An antibody Fv and its variants against an ester cyclase

The starting design was an antibody Fv modelled against an ester cyclase from Acetobacteraceae. Its heavy chain (HC) lay mostly over target loops, while its light chain (LC) rested along a helix. All structures and binding outcomes here came from computation, not experiment.

Target sequence: MSPAEEANAAAIRAFYAELWEQGDLSRLPALMHEEVAFQGTFGQVMRGHDAFAAYVRSVRLAFSEYRCDVRDLLAQDDRVAARVGFSGRHEAGPFLDFPPTGRNLTWEGVGFFRLEAGRIRHLWVMGDMLGLLGQLKG

Starting design: VH: QVQLQESGPGLVKPSQTLSLTCSFSGFSLSRLWSAVGWIRQPSGKGLEWLAHITSLDIKRYNPSLKSRLTISKDTSKNQVSLKITSVTAADTAVYFCAHLNVFIRAFDYWGQGTLVTVSS VL: DIQMTQSTSSLSASVGDRVTITCRASQSVTDALNWYQQKPGKAVKLLIYYADVLHSGVPSRFSGSGSGTDYTLTISSLQQEDFATYFCQQSLTVYWTFGQGTKLEIK

Backbone model:
């Protein structure tokens, strides 16, 4: 990998570790472009730091032990693709309109990122919804 | 351009069942994580959430009214219906339907409301 | 149930004023708090979700703040079109509850 590709890969690992797993939203301006666009599993498109921060807060609200594990990562040019495992204990708040189930939930997702000057400009994500819904329905 | 419109009977006699229909456009309940909810407002008073239904047919009801409420959807017609049984004067209100964004957990687009009066 | 209280039912203000509307939850809602605007004869509008995020198309003079049980909606310079009733709503649970509303009137 080129030095730029290595830096992009490190930025995406920091994105999952710092913003998602640690919940440290003070790192958001260093990792994401001010006009970042992100598109989730179900077609919701959101833009900017405030919307992304609110999304992270809303997901983390549901869990008392939220974890993100980057399981595979490929970087080429200005793009990064990552396969990520998520887990958490669903006891602290609602998740996807399900009241707390008391279960440890696990799911996988993939993210496709485009970076500009080492910061995320676009993010497209897709997750394992059948597996996740099965756990939520119990 | 999300739009919702309520339709209802206007006047209902006590003890009857109130039936309301929400017709909408600009979104579909065949898409995951979309939902439609019902909220009411008695004259000069606040807002009271009644029920909502998601694209996955998950139904949630206000616990204080649960025994009297039935929500359903017709995805092919882009419609959601609410029934309230055994109505009294306390059910006189403006009734709104609204799109519920399940991810941000907010009613982000509302209809104009329809007045229902319960009177003998 | 989480009860939402807006202790002030009515406020009088003039165009250009800074206005603050408060909302208290019966327990911590951890920033799961929305603000809505209602005008007579008009559809209710979402203003702010998750305590401090402006909904698309909402003017920047609106802002939200607070944490835990205590939240505020601020209008930095009141405009003629801002005279309306404002409601808070908790989004911590799937059993939504609203505050009683605060009516903002012309002084």
């Amino acid at each position: 990998m080129s030095p730029a590709e290595e830096a992009n890969a490190a930025a995406i690992r920091a994105f999952y570790a710092e913003l998602w797993e640690q919940g440290d939203l003070s790192r958001l301006p260093a990792l994401m472009h001010e006009e970042v666009a992100f598109q989730g599993t179900f077609g919701q498109v959101m833009r900017g730091h405030d919307a992304f921060a609110a999304y992270v807060r809303s997901v983390r609200l549901a869990f008392s032990e939220y974890r993100c594990d980057v399981r595979d990562l490929l970087a080429q040019d200005d793009r990064v693709a990552a396969r990520v495992g998520f887990s958490g204990r669903h006891e602290a708040g609602p998740f996807l309109d399900f009241p707390p189930t008391g279960r440890n939930l696990t799911w996988e997702g993939v993210g496709f990122f485009r970076l500009e000057a080492g910061r995320i400009r676009h993010l497209w994500v897709m997750g394992d919804m059948l597996g996740l819904l099965g756990q939520l329905k119990g | 351009q999300v739009q919702l419109q309520e339709s209802g009977p206007g006047l209902v006699k006590p003890s009857q069942t109130l039936s309301l229909t929400c017709s909408f456009s600009g979104f579909s309940l065949s898409r995951l994580w979309s939902a439609v909810g019902w909220i009411r407002q008695p004259s000069g008073k606040g807002l009271e959430w009644l029920a909502h239904i998601t694209s996955l047919d998950i139904k949630r009801y206000n616990p204080s009214l649960k025994s009297r409420l039935t929500i359903s959807k017709d995805t092919s017609k882009n419609q959601v219906s609410l029934k309230i049984t055994s109505v009294t004067a306390a059910d006189t209100a403006v009734y709104f339907c609204a799109h519920l964004n399940v991810f941000i957990r907010a009613f982000d687009y509302w209809g104009q409301g329809t007045l229902v009066t319960v009177s003998s | 149930d989480i009860q939402m209280t807006q202790s002030t039912s009515s406020l009088s203000a003039s165009v250009g004023d800074r206005v603050t509307i408060t909302c208290r939850a019966s327990q911590s809602v951890t920033d799961a708090l929305n603000w809505y605007q209602q005008k007579p004869g008009k559809a209710v509008k979402l203003l702010i979700y998750y305590a401090d995020v402006l909904h698309s198309g909402v003017p920047s003079r609106f802002s939200g703040s607070g944490s835990g049980t205590d939240y505020t909606l601020t209008i930095s310079s009141l405009q003629q079109e801002d005279f309306a009733t404002y409601f808070c709503q908790q989004s911590l649970t799937v059993y939504w509850t609203f505050g009683q509303g605060t009516k903002l009137e012309i002084k």

Residues are numbered sequentially along each chain, not by an antibody scheme. Binder residues carry HC or LC, and all others belong to the target.

HC L32 and HC W33 covered F42, while HC H52, HC T54 and HC R60 surrounded the acidic loop residue D97. In CDR-H3, HC F103 lay against Q44 and Y55, and HC R105 against P94. On the helix, LC D31 and LC D52 formed salt bridges with R57. Each round mutated the best design so far, called the template.

In round 1, HC I58M with LC Y49F did not move predicted binding. The methionine in CDR-H2 kept the isoleucine's contact with F98 and also reached D97. The framework tyrosine had only grazed M46 and A51, whereas phenylalanine settled against A54. Contacts elsewhere were both gained and lost, perhaps cancelling out, and the template was kept.

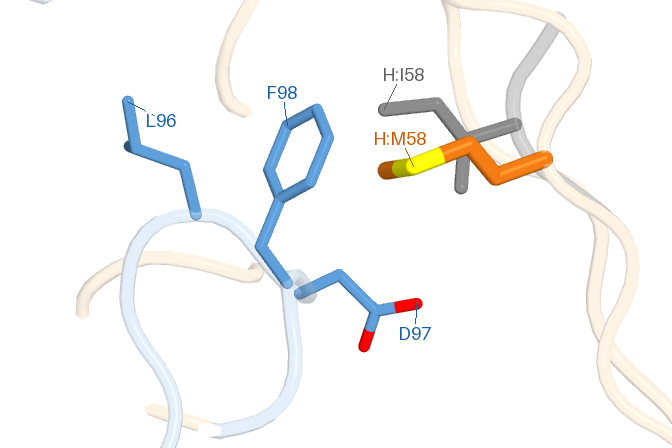
HC I58M is shown near L96, D97 and F98, with the old side chain gray, the new one orange and target residues blue. Dashes in these pictures mark polar contacts in a single prediction; the discussion ignores those that don't recur across predictions.

Applied to the template in round 2, HC W33D and HC R105I strongly disfavored predicted binding. The CDR-H1 tryptophan had covered the hydrophobic F42, L96 and M129, and the arginine had rested on P94. The variant could not be placed reliably on the target, so there were no new contacts to read, and it was dropped.

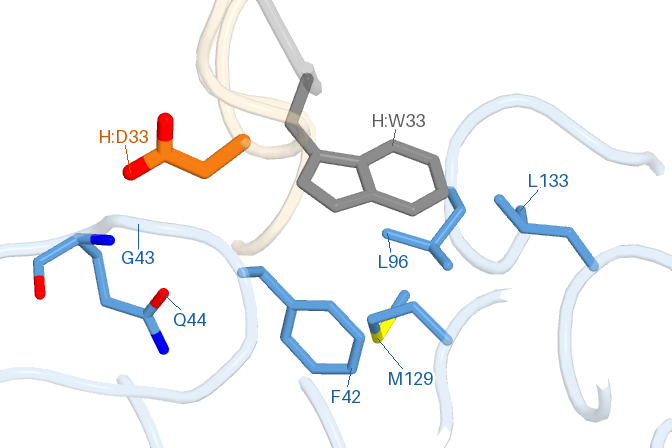
HC W33D is shown with target F42, Q44, L96 and M129.

In round 3, the binder bearing HC L32H and HC R105M was predicted to fall far short of the template, and was discarded. No dependable binding geometry emerged. A more polar side chain beside F42 or the missing positive charge near P94 could have been responsible.

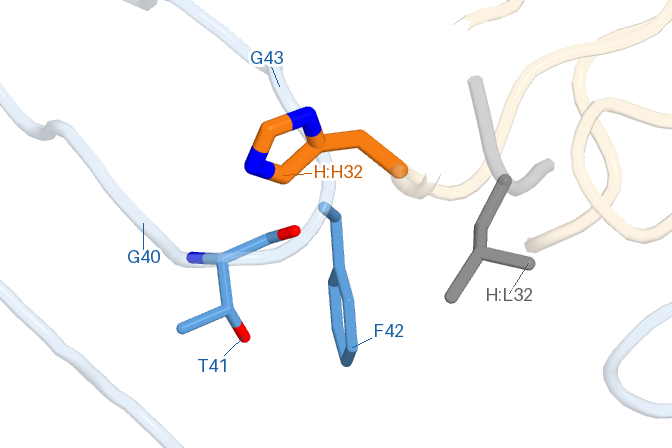
HC L32H is shown beside the target stretch from G40 to G43.

Round 4 paired HC L32F with LC V94T, and the computed verdict was a probably worse binder. Phenylalanine met M129 and L133 instead of the leucine's partner, F42. In CDR-L3, threonine retained D97 but exchanged P99 for P94. Either rearrangement might have spoiled a hydrophobic fit, and neither mutation was kept.

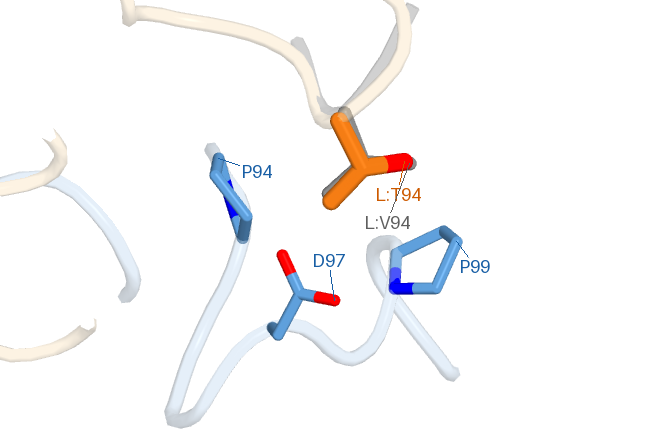
LC V94T is shown with target P94, D97 and P99.

In round 5 the binder was changed by HC L32W and HC W33R. What followed was a severe impairment of predicted binding. Both original residues had touched F42, and the variant found no credible placement. Added bulk and a positive charge may have suited this hydrophobic patch poorly. The template stood.

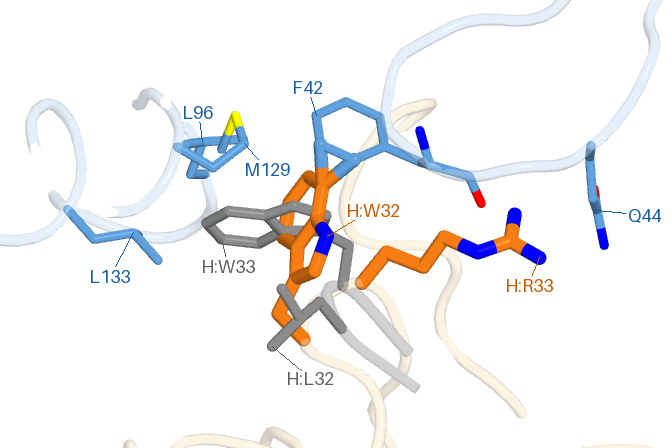
HC L32W and HC W33R are shown with target F42, L96, M129 and L133.

Following HC W33D and LC T30R in round 6, the complex was predicted to be more stable. Aspartate held on to F42 but gave up the tryptophan's reach to L96 and M129. In CDR-L1, threonine had scarcely met L61, whereas arginine lay against it and hydrogen-bonded to the backbones of L61 and A92. Arginine is long and rich in hydrogen-bond donors, which suits it to distant backbone carbonyls. HC F103 also gained a backbone hydrogen bond to S58. The gain could not be assigned to one mutation, and both entered the template. Since HC W33D was tolerated here, suspicion for round 2 shifted toward HC R105I.

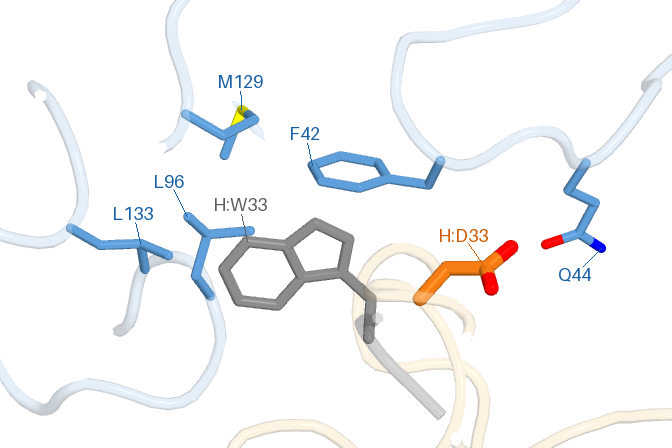
HC W33D is shown among target F42, Q44, L96, M129 and L133.

In round 7, HC N101T with LC R30W sharply impaired predicted binding and was rejected. The CDR-H3 asparagine had only brushed Q44, while the arginine had engaged L61 and A92. With no trustworthy model of the complex, the cause stayed open: tryptophan may have failed to replace those hydrogen bonds, or threonine may have disturbed the loop.

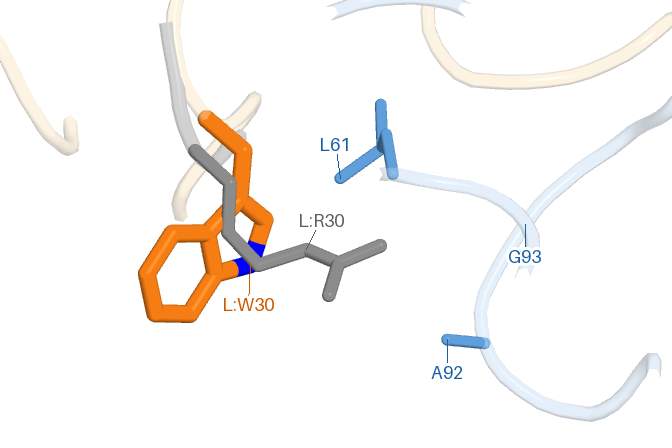
LC R30W is shown with target L61, A92 and G93.

Applied in round 8, HC L32K and HC R60I disfavored predicted binding. Lysine kept F42 but lost the template's contact with M129. Isoleucine still touched P99 but could supply neither the arginine's salt bridge to D97 nor its hydrogen bond to that residue's backbone. The binder shifted, with HC H52 leaving D97 and CDR-H3 gaining hydrogen bonds to S58. These apparently did not compensate, and the template remained.

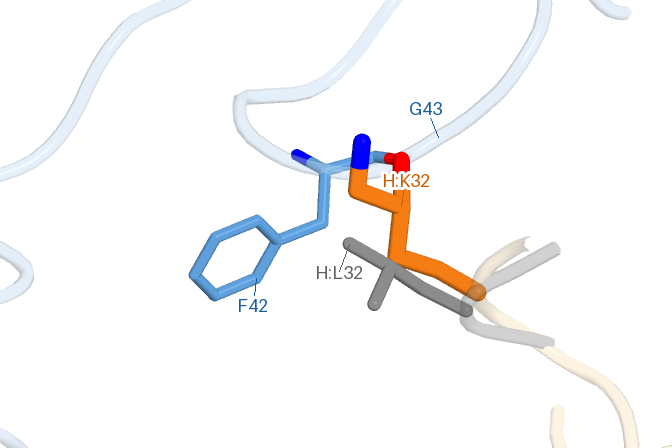
HC L32K is shown near target F42 and G43, with the old binder laid onto the new pose.

In round 9, the binder bearing HC T54N and LC L92V was predicted to perform like the template, and was not adopted. Asparagine turned a packing contact with D97 into a hydrogen bond, but HC R60 lost its salt bridge there, possibly an even trade. Valine met L61 as leucine had.

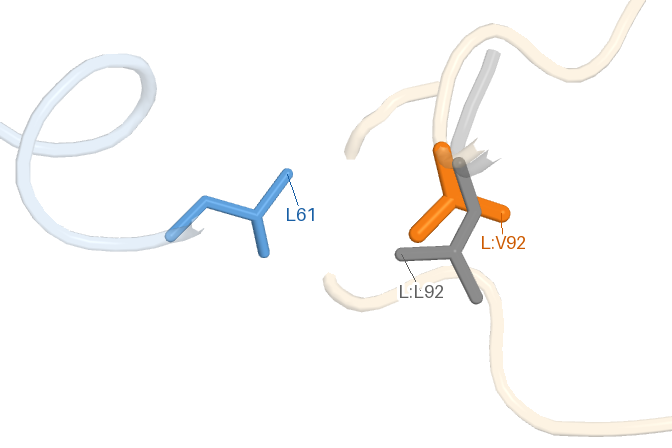
LC L92V is shown beside target L61.

Round 10 combined HC R60Y with LC W96Y, probably a neutral change for predicted binding. At HC position 60, tyrosine lost the salt bridge but preserved the hydrogen bond to the D97 backbone and the contact with P99, suggesting that the charge was dispensable. At LC position 96, either aromatic residue merely skimmed D97. The template was unchanged.

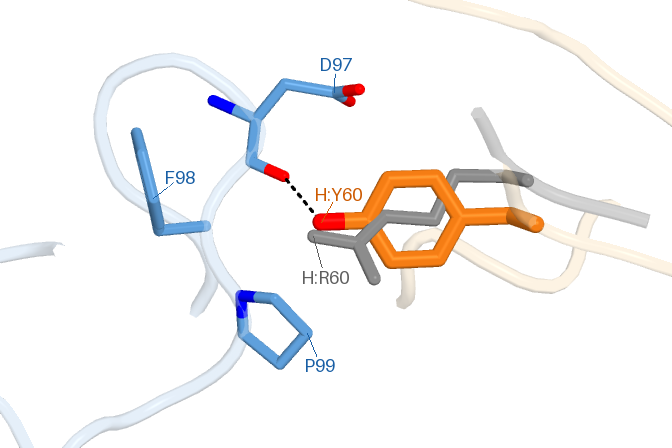
HC R60Y is shown with target D97, F98 and P99.

In round 11 the binder received HC N101D and HC R105E. A large loss of predicted binding followed, and the pair was dropped. In the template, the asparagine lay just within reach of Q44, and the arginine both touched P94 and formed a salt bridge with D97. The variant had no reliable fit to inspect, but its new carboxylates may have repelled D97.

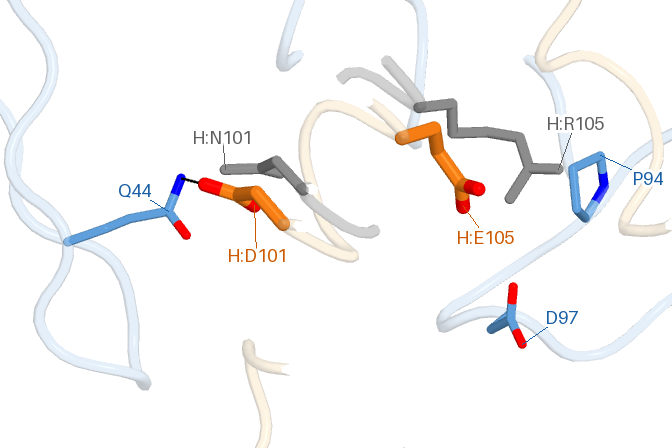
HC N101D and HC R105E are shown with target Q44, P94 and D97.

Following HC I58L and HC I104M in round 12, the modelled complex was more stable. Leucine kept F98 and added D97, while neither residue at HC position 104 made a lasting target contact. Elsewhere, HC V102 regained L96 and LC D31 its salt bridge with R57, though HC H52 lost its packing against D97. The contacts did not fully explain the gain, since methionine had touched the same residues as leucine in round 1. Both mutations were carried into the template.

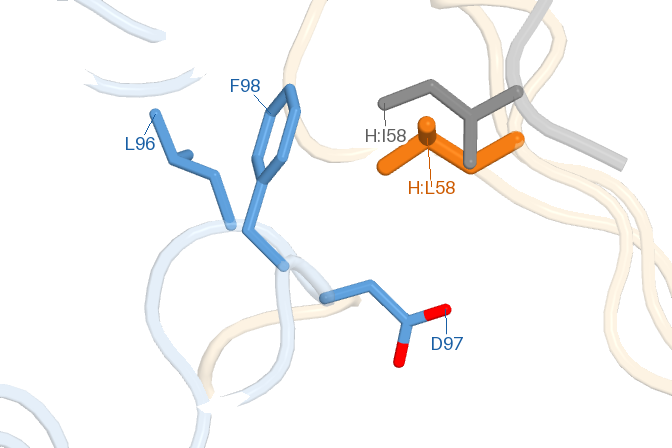
HC I58L is shown with target L96, D97 and F98.

In round 13, HC R60Y with HC V102I left predicted binding about where it was. Tyrosine again kept the hydrogen bond to the D97 backbone without the salt bridge, and it touched P99. The larger isoleucine reached D97 as well as L96, but contacts lapsed elsewhere, including HC F103 with V59. Neither mutation was retained.

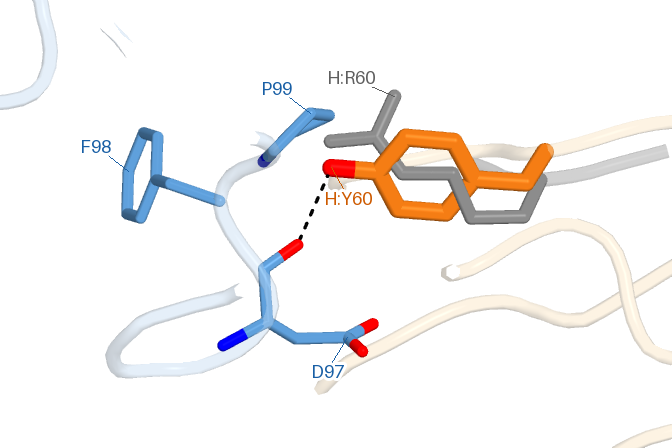
HC R60Y is shown against the target loop from D97 to P99.

Applied to the template in round 14, HC L32W and HC R60N weakened predicted binding and were set aside. Tryptophan covered F42 and M129 as leucine had, but neighboring HC D33 lost its packing and backbone hydrogen bond with F42. Asparagine hydrogen-bonded to both the backbone and side chain of D97, with no salt bridge. Because tyrosine had done without that charge, crowding in CDR-H1 was a plausible cause, though the shorter asparagine could also have mattered.

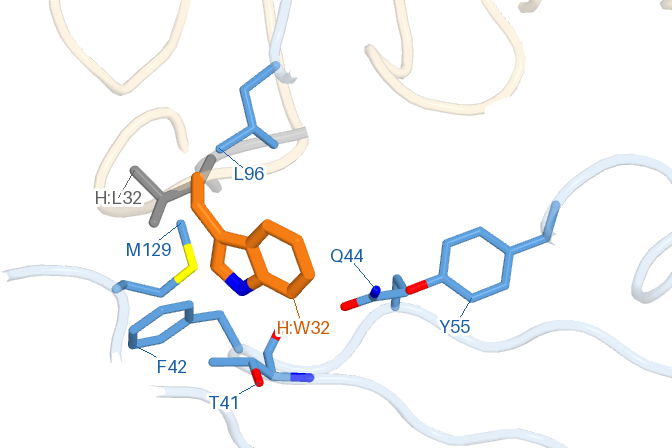
HC L32W is shown with target F42, Y55, L96 and M129.

In round 15, the binder bearing HC R60Y and LC V53T roughly matched the template in predicted binding and did not replace it. Tyrosine once more held the D97 backbone and traded the salt bridge for contact with P99. In CDR-L2, threonine sat against D50 just as the similarly shaped valine had.

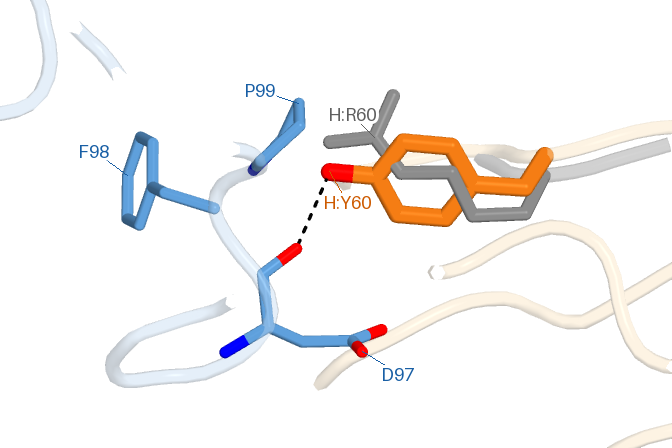
HC R60Y is shown beside target D97, F98 and P99.

The best design overall came from round 12. It carried HC W33D, HC I58L, HC I104M and LC T30R, had a confidently modelled interface, and was predicted to bind far better than the start.

Final design: VH: QVQLQESGPGLVKPSQTLSLTCSFSGFSLSRLDSAVGWIRQPSGKGLEWLAHITSLDLKRYNPSLKSRLTISKDTSKNQVSLKITSVTAADTAVYFCAHLNVFMRAFDYWGQGTLVTVSS VL: DIQMTQSTSSLSASVGDRVTITCRASQSVRDALNWYQQKPGKAVKLLIYYADVLHSGVPSRFSGSGSGTDYTLTISSLQQEDFATYFCQQSLTVYWTFGQGTKLEIK

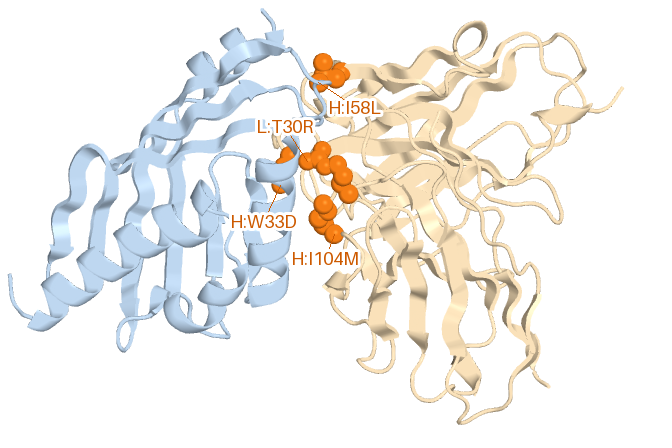
The whole final complex is shown with the target pale blue, the binder pale orange and side chains that differ from the start as orange spheres.

Because mutations came in pairs, the preferences of single positions remained inferences. Around F42, the predictions favored a medium-sized hydrophobe at HC position 32, where every variant with an aromatic or basic replacement fared worse. The small HC D33 sufficed beside it, hydrogen-bonding to the backbones of F42 and Q44, while the aromatic HC F103 lay among F42, Y55, V59 and L96. At the D97 loop, they favored hydrogen bonding from HC H52, leucine at HC position 58 against F98, and a long hydrogen-bond donor, arginine or tyrosine, at HC position 60. Along the helix, the favored design offered acidic LC D31 and LC D52 to R57, an aliphatic residue at LC position 92 to L61, and LC R30 to the backbones of L61 and A92.

The predictions argued against shortening HC R60 to isoleucine or asparagine, and against the paired change of HC N101 and LC R30. Above all, they favored keeping HC R105 beside P94 and D97, since every variant that replaced it was computed to bind far worse.